The target is ribonuclease Z (Rnz) from Nitrososphaerota, an enzyme that trims the 3′ ends of precursor tRNAs. The binding site spans several strands and neighbouring loops, mixing hydrophobic side chains with polar and charged ones.

Target sequence, possibly a single domain: MQQGEEVVIENKSIKPSEVMGPNIPGKKIGVSGDTRPTKKLEVFFKNCDYLVFDSTYLDELKEKAIQTLHSTAKEAAVFAKNANVSNLILTHFSARYKDEKVLLDEAKTVHNSVIAANDQLKIDIV

Starting binder, a nanobody (VHH): QVQLQESGGGLVQPGGSLRLSCAASGLTSSILLAGWFRQAPGKEREFVAMILWGGGNTDYADSVKGRFTISRDNGKNTVYLQMDSLKPEDTAVYYCAAITYGRSPYYGPRLLLSWGQGTQVTVSS

The two are predicted to dock like this:
């Protein structure tokens, strides 16, 4: 059963299903929504075994990430390192990147275990 | 809607080997993680092994490191557990689990956990 409680953080409502993954024995799994990395989120996701996190831009476009309230691949990886996350899963890539490998390569310069999630919607409730 | 079907359990002597398989069907989104868990009589279900689907990174419970190997087949949506040097304390029902990433208009982005029905492994002299 995938149910959770809504969590309100500072100036935005965040649902638990957007910030915590399913309960599974012996593992902590988290998922962020589209977000900037913050210290509050680092505490929230501390010691996740697996974390899905926003990685919309390369760090060369950090100013655009800030303006649009998204994160860069480098920022996601630094976040994961600071929060002691074991495995980082990047998501929400800008369409400007033909191949998400460039985002993975950037994140891997900081964090040793990084993969990409396919953030194209595959479930269609038509 | 995701269905996980375990196979490969059975009775084996100590020191023997078994290979468990878990085939996923009904997928409408990508698998991110798959793993194996076990439950011995009178105990809670415990973690055995887990694999990241995209990168292949693995994680193991200390009690099985060096004896068990988790793997997956990209084309078949199947995860495996090779169990070598089996001991009586490995006796349990083994469950496959998979976590998928998906979105819907009603729920937004989410991780969905699915479990198999389990397969019995018995290690007995």

Numbering runs sequentially along each chain rather than following an antibody scheme, and all edits are to the binder. The structures here are computed, so every effect on binding is a prediction, not a measurement.

What does p.Leu52Met in CDR2 do to the starting design?

Prediction: The modelled interaction gets stronger, and this candidate becomes the current lead. Leucine rests against target Tyr50, Asn87, Ile89 and Ile115; methionine keeps all but Ile89 as the binder shifts. Its flexible, unbranched chain may allow a better overall fit.

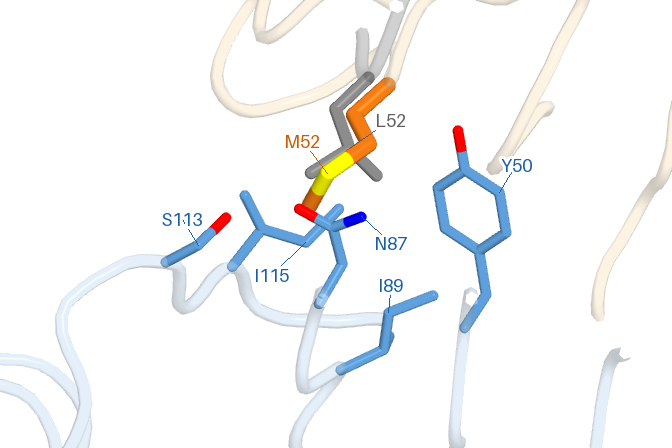
The p.Leu52Met edit near target Tyr50, Asn87 and Ile115, with the old side chain gray, the new one orange and target residues blue. In every panel, a dashed line is a polar contact in that particular model; the text counts only contacts that most of the models share.

How does the current lead respond to p.Tyr101Ser in CDR3?

Prediction: It weakens the modelled interaction and is dropped. In the current lead, tyrosine hydrogen-bonds to target Thr91 and lies against Ala117 and Asp119. Serine, probably too short to reach them, makes no lasting contact, and the binder moves.

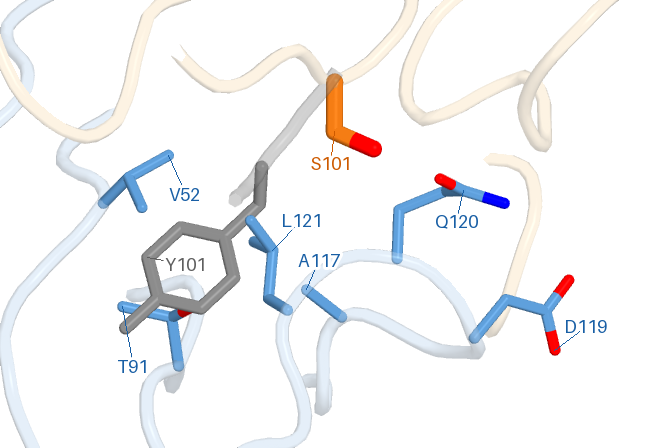
The p.Tyr101Ser edit near target Thr91, Ala117 and Asp119.

What happens when p.Thr28Phe and p.Ser29Val in CDR1 join p.Pro109Leu in CDR3?

Prediction: A much weaker modelled interaction rules this candidate out. Binder positions 28 and 29 previously lacked steady contacts; now phenylalanine grazes target Asp124 and valine meets target Leu121. Binder residue 109 trades a faint touch on target Gly33 for a backbone-to-backbone hydrogen bond with Ile9. The binder shifts, and its Leu113 reaches target Ile24. These gains do not explain the decline, and no single edit can be blamed.

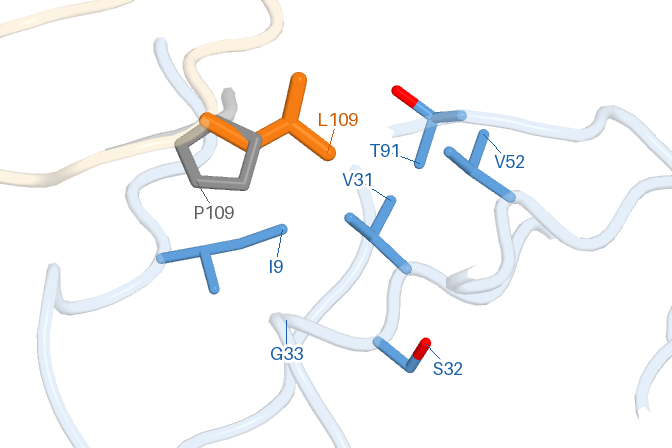
The p.Pro109Leu edit near target Ile9, Val31 and Gly33.

What follows from p.Asp59Trp in CDR2?

Prediction: The modelled interaction becomes far weaker, so aspartate stays. It forms a salt bridge with target Lys27, whereas the tryptophan candidate cannot be placed reliably on the target. Lost charge pairing, added bulk or both may be responsible.

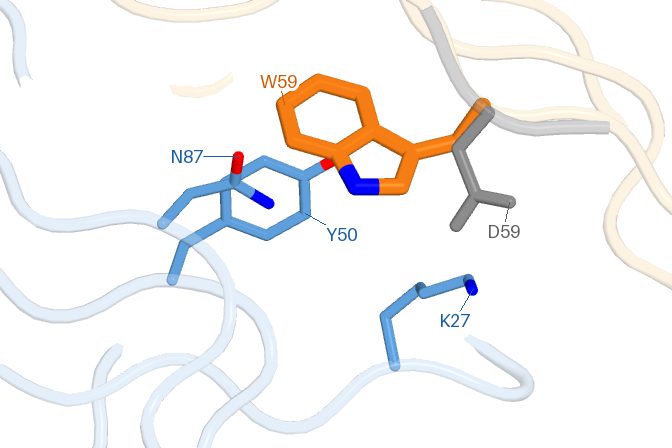
The p.Asp59Trp edit, overlaid on the earlier pose, near target Lys27 and Tyr50.

How does p.Leu32Ser in CDR1 fare alongside p.Tyr101Arg and p.Leu113Trp in CDR3?

Prediction: Together they greatly weaken the modelled interaction, and none is kept. In the current lead, Leu32 contacts target Ile89 and Ala117, Tyr101 engages target Thr91, Ala117 and Asp119, and Leu113 sits on target Pro22. The candidate has no dependable binding arrangement, and the effects of changing size, polarity and charge cannot be separated.

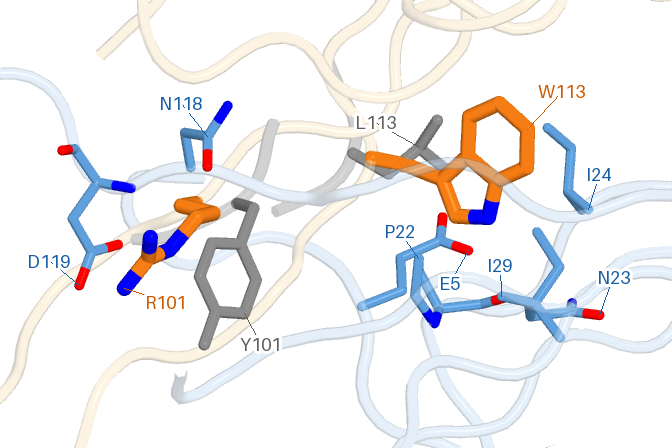
The p.Leu113Trp and p.Tyr101Arg edits, overlaid on the earlier pose, near target Pro22, Ile24 and Asp119.

What is the effect of p.Asp59Tyr in CDR2?

Prediction: This candidate is discarded with a far weaker modelled interaction. Like tryptophan, tyrosine replaces the acidic partner of target Lys27 with a neutral aromatic group and leaves the binder's placement uncertain. Both results suggest a preference for a small, negative side chain.

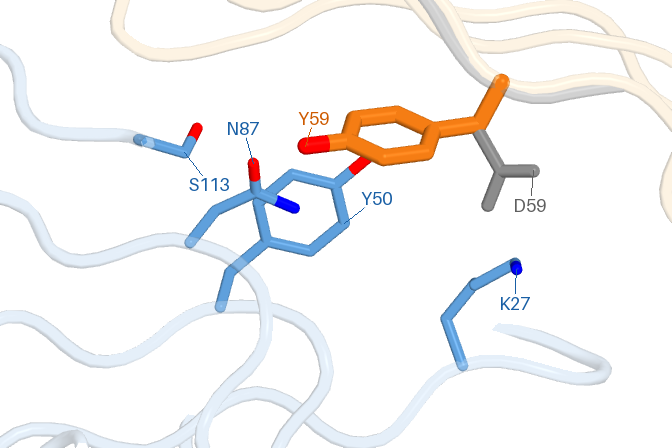
The p.Asp59Tyr edit, overlaid on the earlier pose, near target Lys27 and Tyr50.

What comes of p.Leu113Met in CDR3?

Prediction: The modelled interaction gets weaker, and leucine remains. Methionine preserves the contact with target Pro22 and adds Ile24, which binder Ile99 also reaches as the pose changes. The extra contacts leave the loss unexplained.

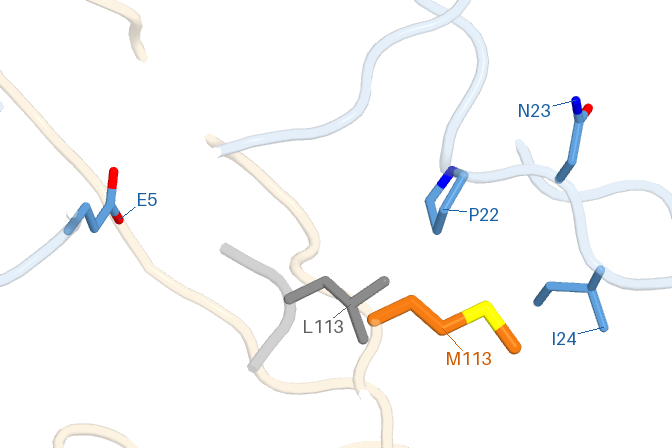
The p.Leu113Met edit near target Pro22 and Ile24.

How does p.Arg110Ala in CDR3 compare with the current lead?

Prediction: The modelled interaction is about the same, and the edit is not adopted. Arginine has no stable partner, and alanine only brushes target Glu6 and Val7. Although the binder shifts, this side chain seems to contribute little.

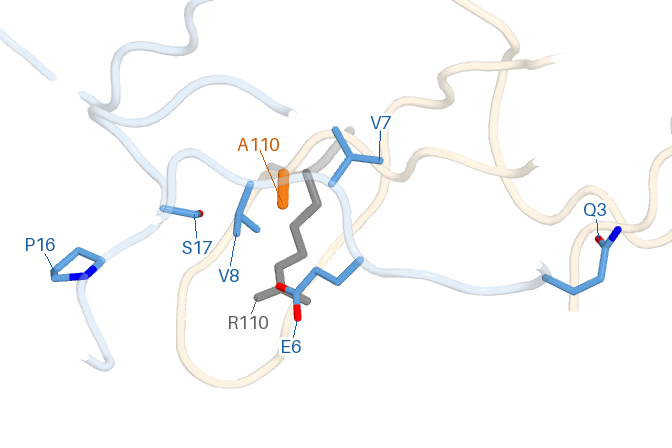
The p.Arg110Ala edit near target Glu6 and Val7.

What does p.Leu112Pro in CDR3 do?

Prediction: It strengthens the modelled interaction and joins the current lead. Neither residue holds a steady contact with the target, so contacts offer no explanation. Proline restricts the backbone and might favor a useful loop shape.

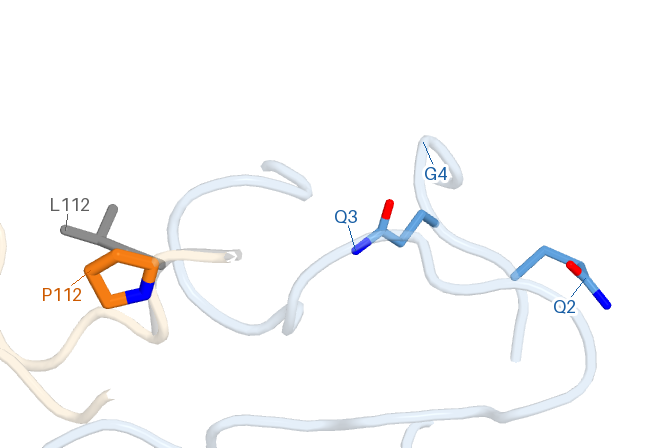
The p.Leu112Pro edit with target Gln2, Gln3 and Gly4.

What happens with p.Pro109Asn in CDR3?

Prediction: Modelled strength holds level, and the current lead keeps proline. That proline now lies against target Val31 and Gly33. Asparagine retains Val31 and hydrogen-bonds to the backbone of target Ser32, apparently an even trade.

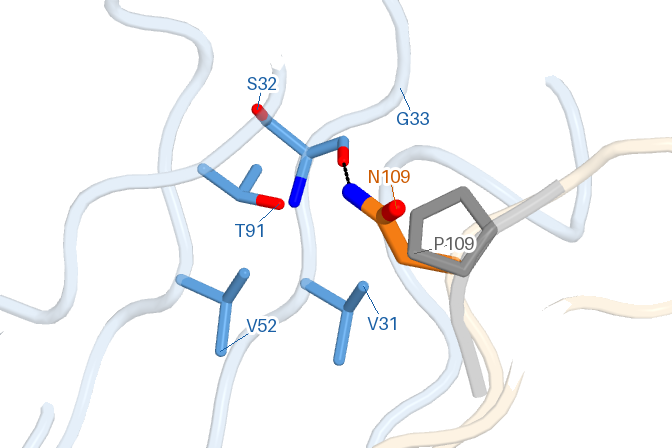
The p.Pro109Asn edit near target Val31, Ser32 and Gly33.

How does a candidate with p.Leu33Ser in CDR1 fare?

Prediction: Its modelled interaction is much weaker, so it is set aside. Leucine nestles against target Tyr50; with serine, no trustworthy pose emerges. A small polar side chain probably cannot replace hydrophobic packing against that ring.

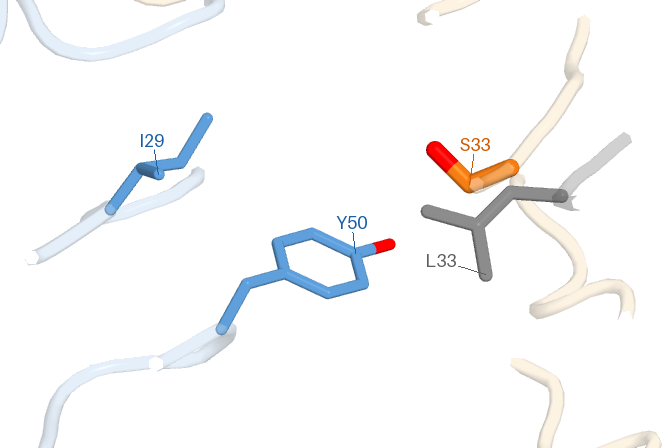
The p.Leu33Ser edit, overlaid on the earlier pose, near target Ile29 and Tyr50.

What results from combining p.Gly54Asn in CDR2 with p.Gly102Tyr and p.Pro109Asn in CDR3?

Prediction: The modelled interaction grows stronger, and all three enter the current lead. Where glycine skimmed target Ile115, binder Asn54 hydrogen-bonds to the backbone of target Ala116. Binder Tyr102 leans on target Lys122, where glycine had no steady partner, and binder Asn109 again exchanges target Gly33 for Ser32 while keeping Val31. Elsewhere, binder Ser30 gains packing and a hydrogen bond with target Asn118, and binder Tyr101 reaches target Val52. Since p.Pro109Asn alone was neutral, the gain plausibly involves one or both glycine replacements, though neither is isolated.

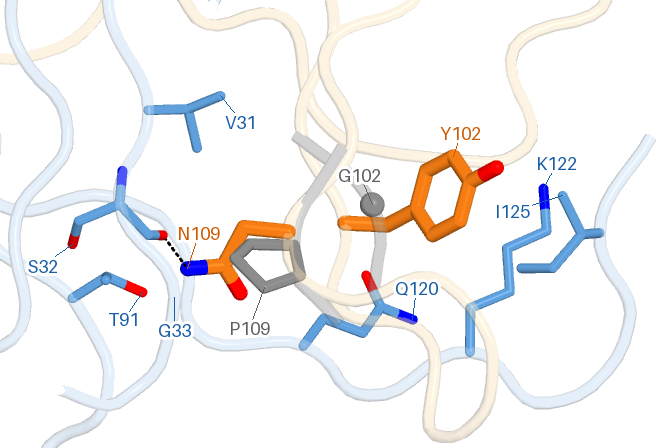
The p.Pro109Asn and p.Gly102Tyr edits near target Val31, Ser32 and Lys122.

What is the effect of p.Tyr106Asp in CDR3?

Prediction: Little changes in modelled strength, and the current lead stands. Tyrosine only grazes target Glu5 and Ile123, and aspartate finds no lasting partner. Binder Tyr101 loses target Val52 and binder Arg103 loses its salt bridge to target Asp119, suggesting that neither contact is essential.

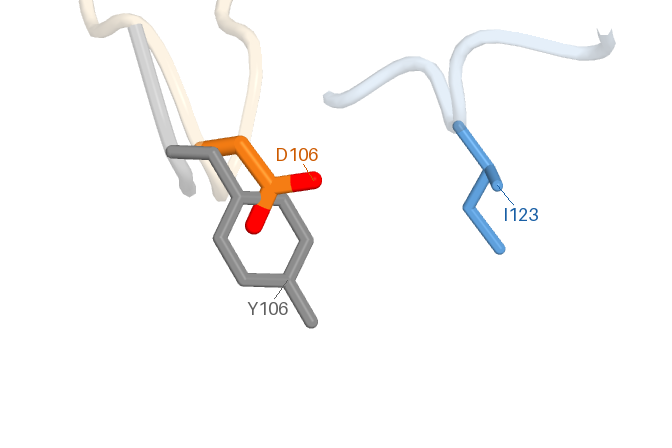
The p.Tyr106Asp edit near target Ile123.

How does the current lead respond to p.Tyr107Asn in CDR3?

Prediction: The modelled interaction stays comparable, so the edit is left out. Packing against target Glu5 gives way to a hydrogen bond with target Asp124. Binder Arg110 also forms a salt bridge with that aspartate, and binder Tyr106 settles against target Ile123, without evident net benefit.

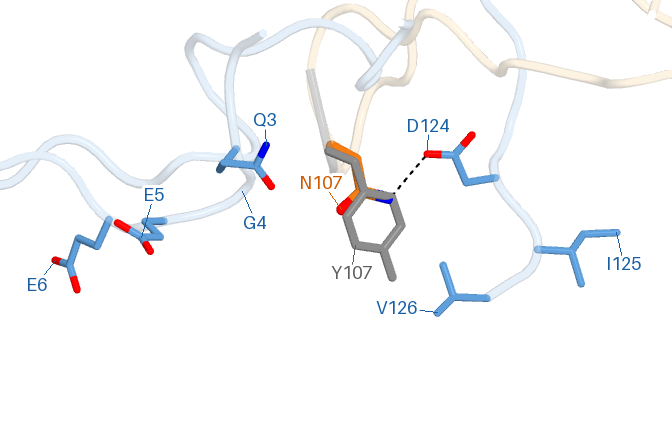
The p.Tyr107Asn edit near target Glu5 and Asp124.

What does p.Tyr107Trp do at the same position?

Prediction: It leaves the modelled interaction roughly unchanged and is not retained. Tryptophan gives up target Glu5 without a steady replacement. Binder Tyr101 loses target Val52, and binder Arg103 loses its backbone hydrogen bond to target Gln120. Position 107 appears tolerant of quite different side chains.

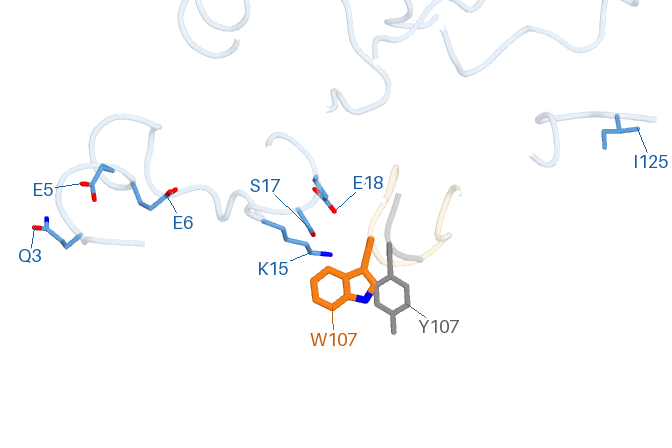
The p.Tyr107Trp edit near target Glu5 and Glu6.

The best design overall carries p.Leu52Met, p.Gly54Asn, p.Gly102Tyr, p.Pro109Asn and p.Leu112Pro. Its interface is confidently predicted, and its modelled interaction is far stronger than the starting design's.

Final sequence: QVQLQESGGGLVQPGGSLRLSCAASGLTSSILLAGWFRQAPGKEREFVAMIMWNGGNTDYADSVKGRFTISRDNGKNTVYLQMDSLKPEDTAVYYCAAITYYRSPYYGNRLPLSWGQGTQVTVSS

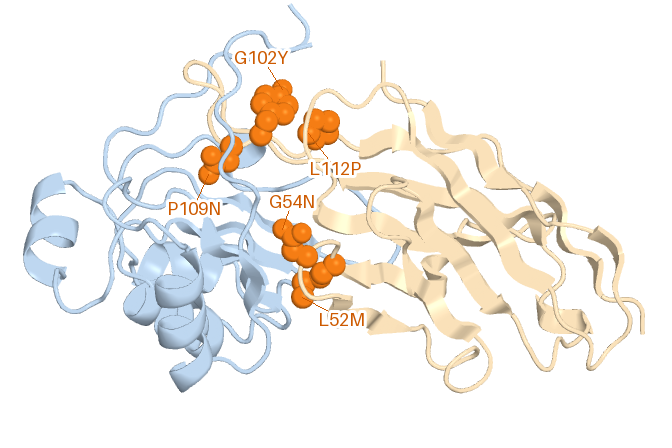
The whole final complex, with the target pale blue, the binder pale orange and side chains that differ from the start as orange spheres.

For this target, the predictions favor hydrophobic binder residues around target Tyr50, notably Leu33 and a flexible Met52, together with acidic Asp59 opposite target Lys27 and Tyr101 offering a ring and a hydrogen bond near target Thr91. They also favor binder Pro112 and, as a set, Asn54, Tyr102 and Asn109, which supply hydrogen bonds to the target backbone and packing against target Lys122. Binder Leu32, Leu111 and Leu113 and framework Phe37, Phe47 and Trp115 provide further packing, though of these only Leu113 is varied alone.

The predictions argue against tryptophan or tyrosine at binder position 59, serine at 33 or 101, and methionine at 113. The edits tried at 106, 107 and 110 make little difference, and added contacts alone do not ensure stronger predicted binding.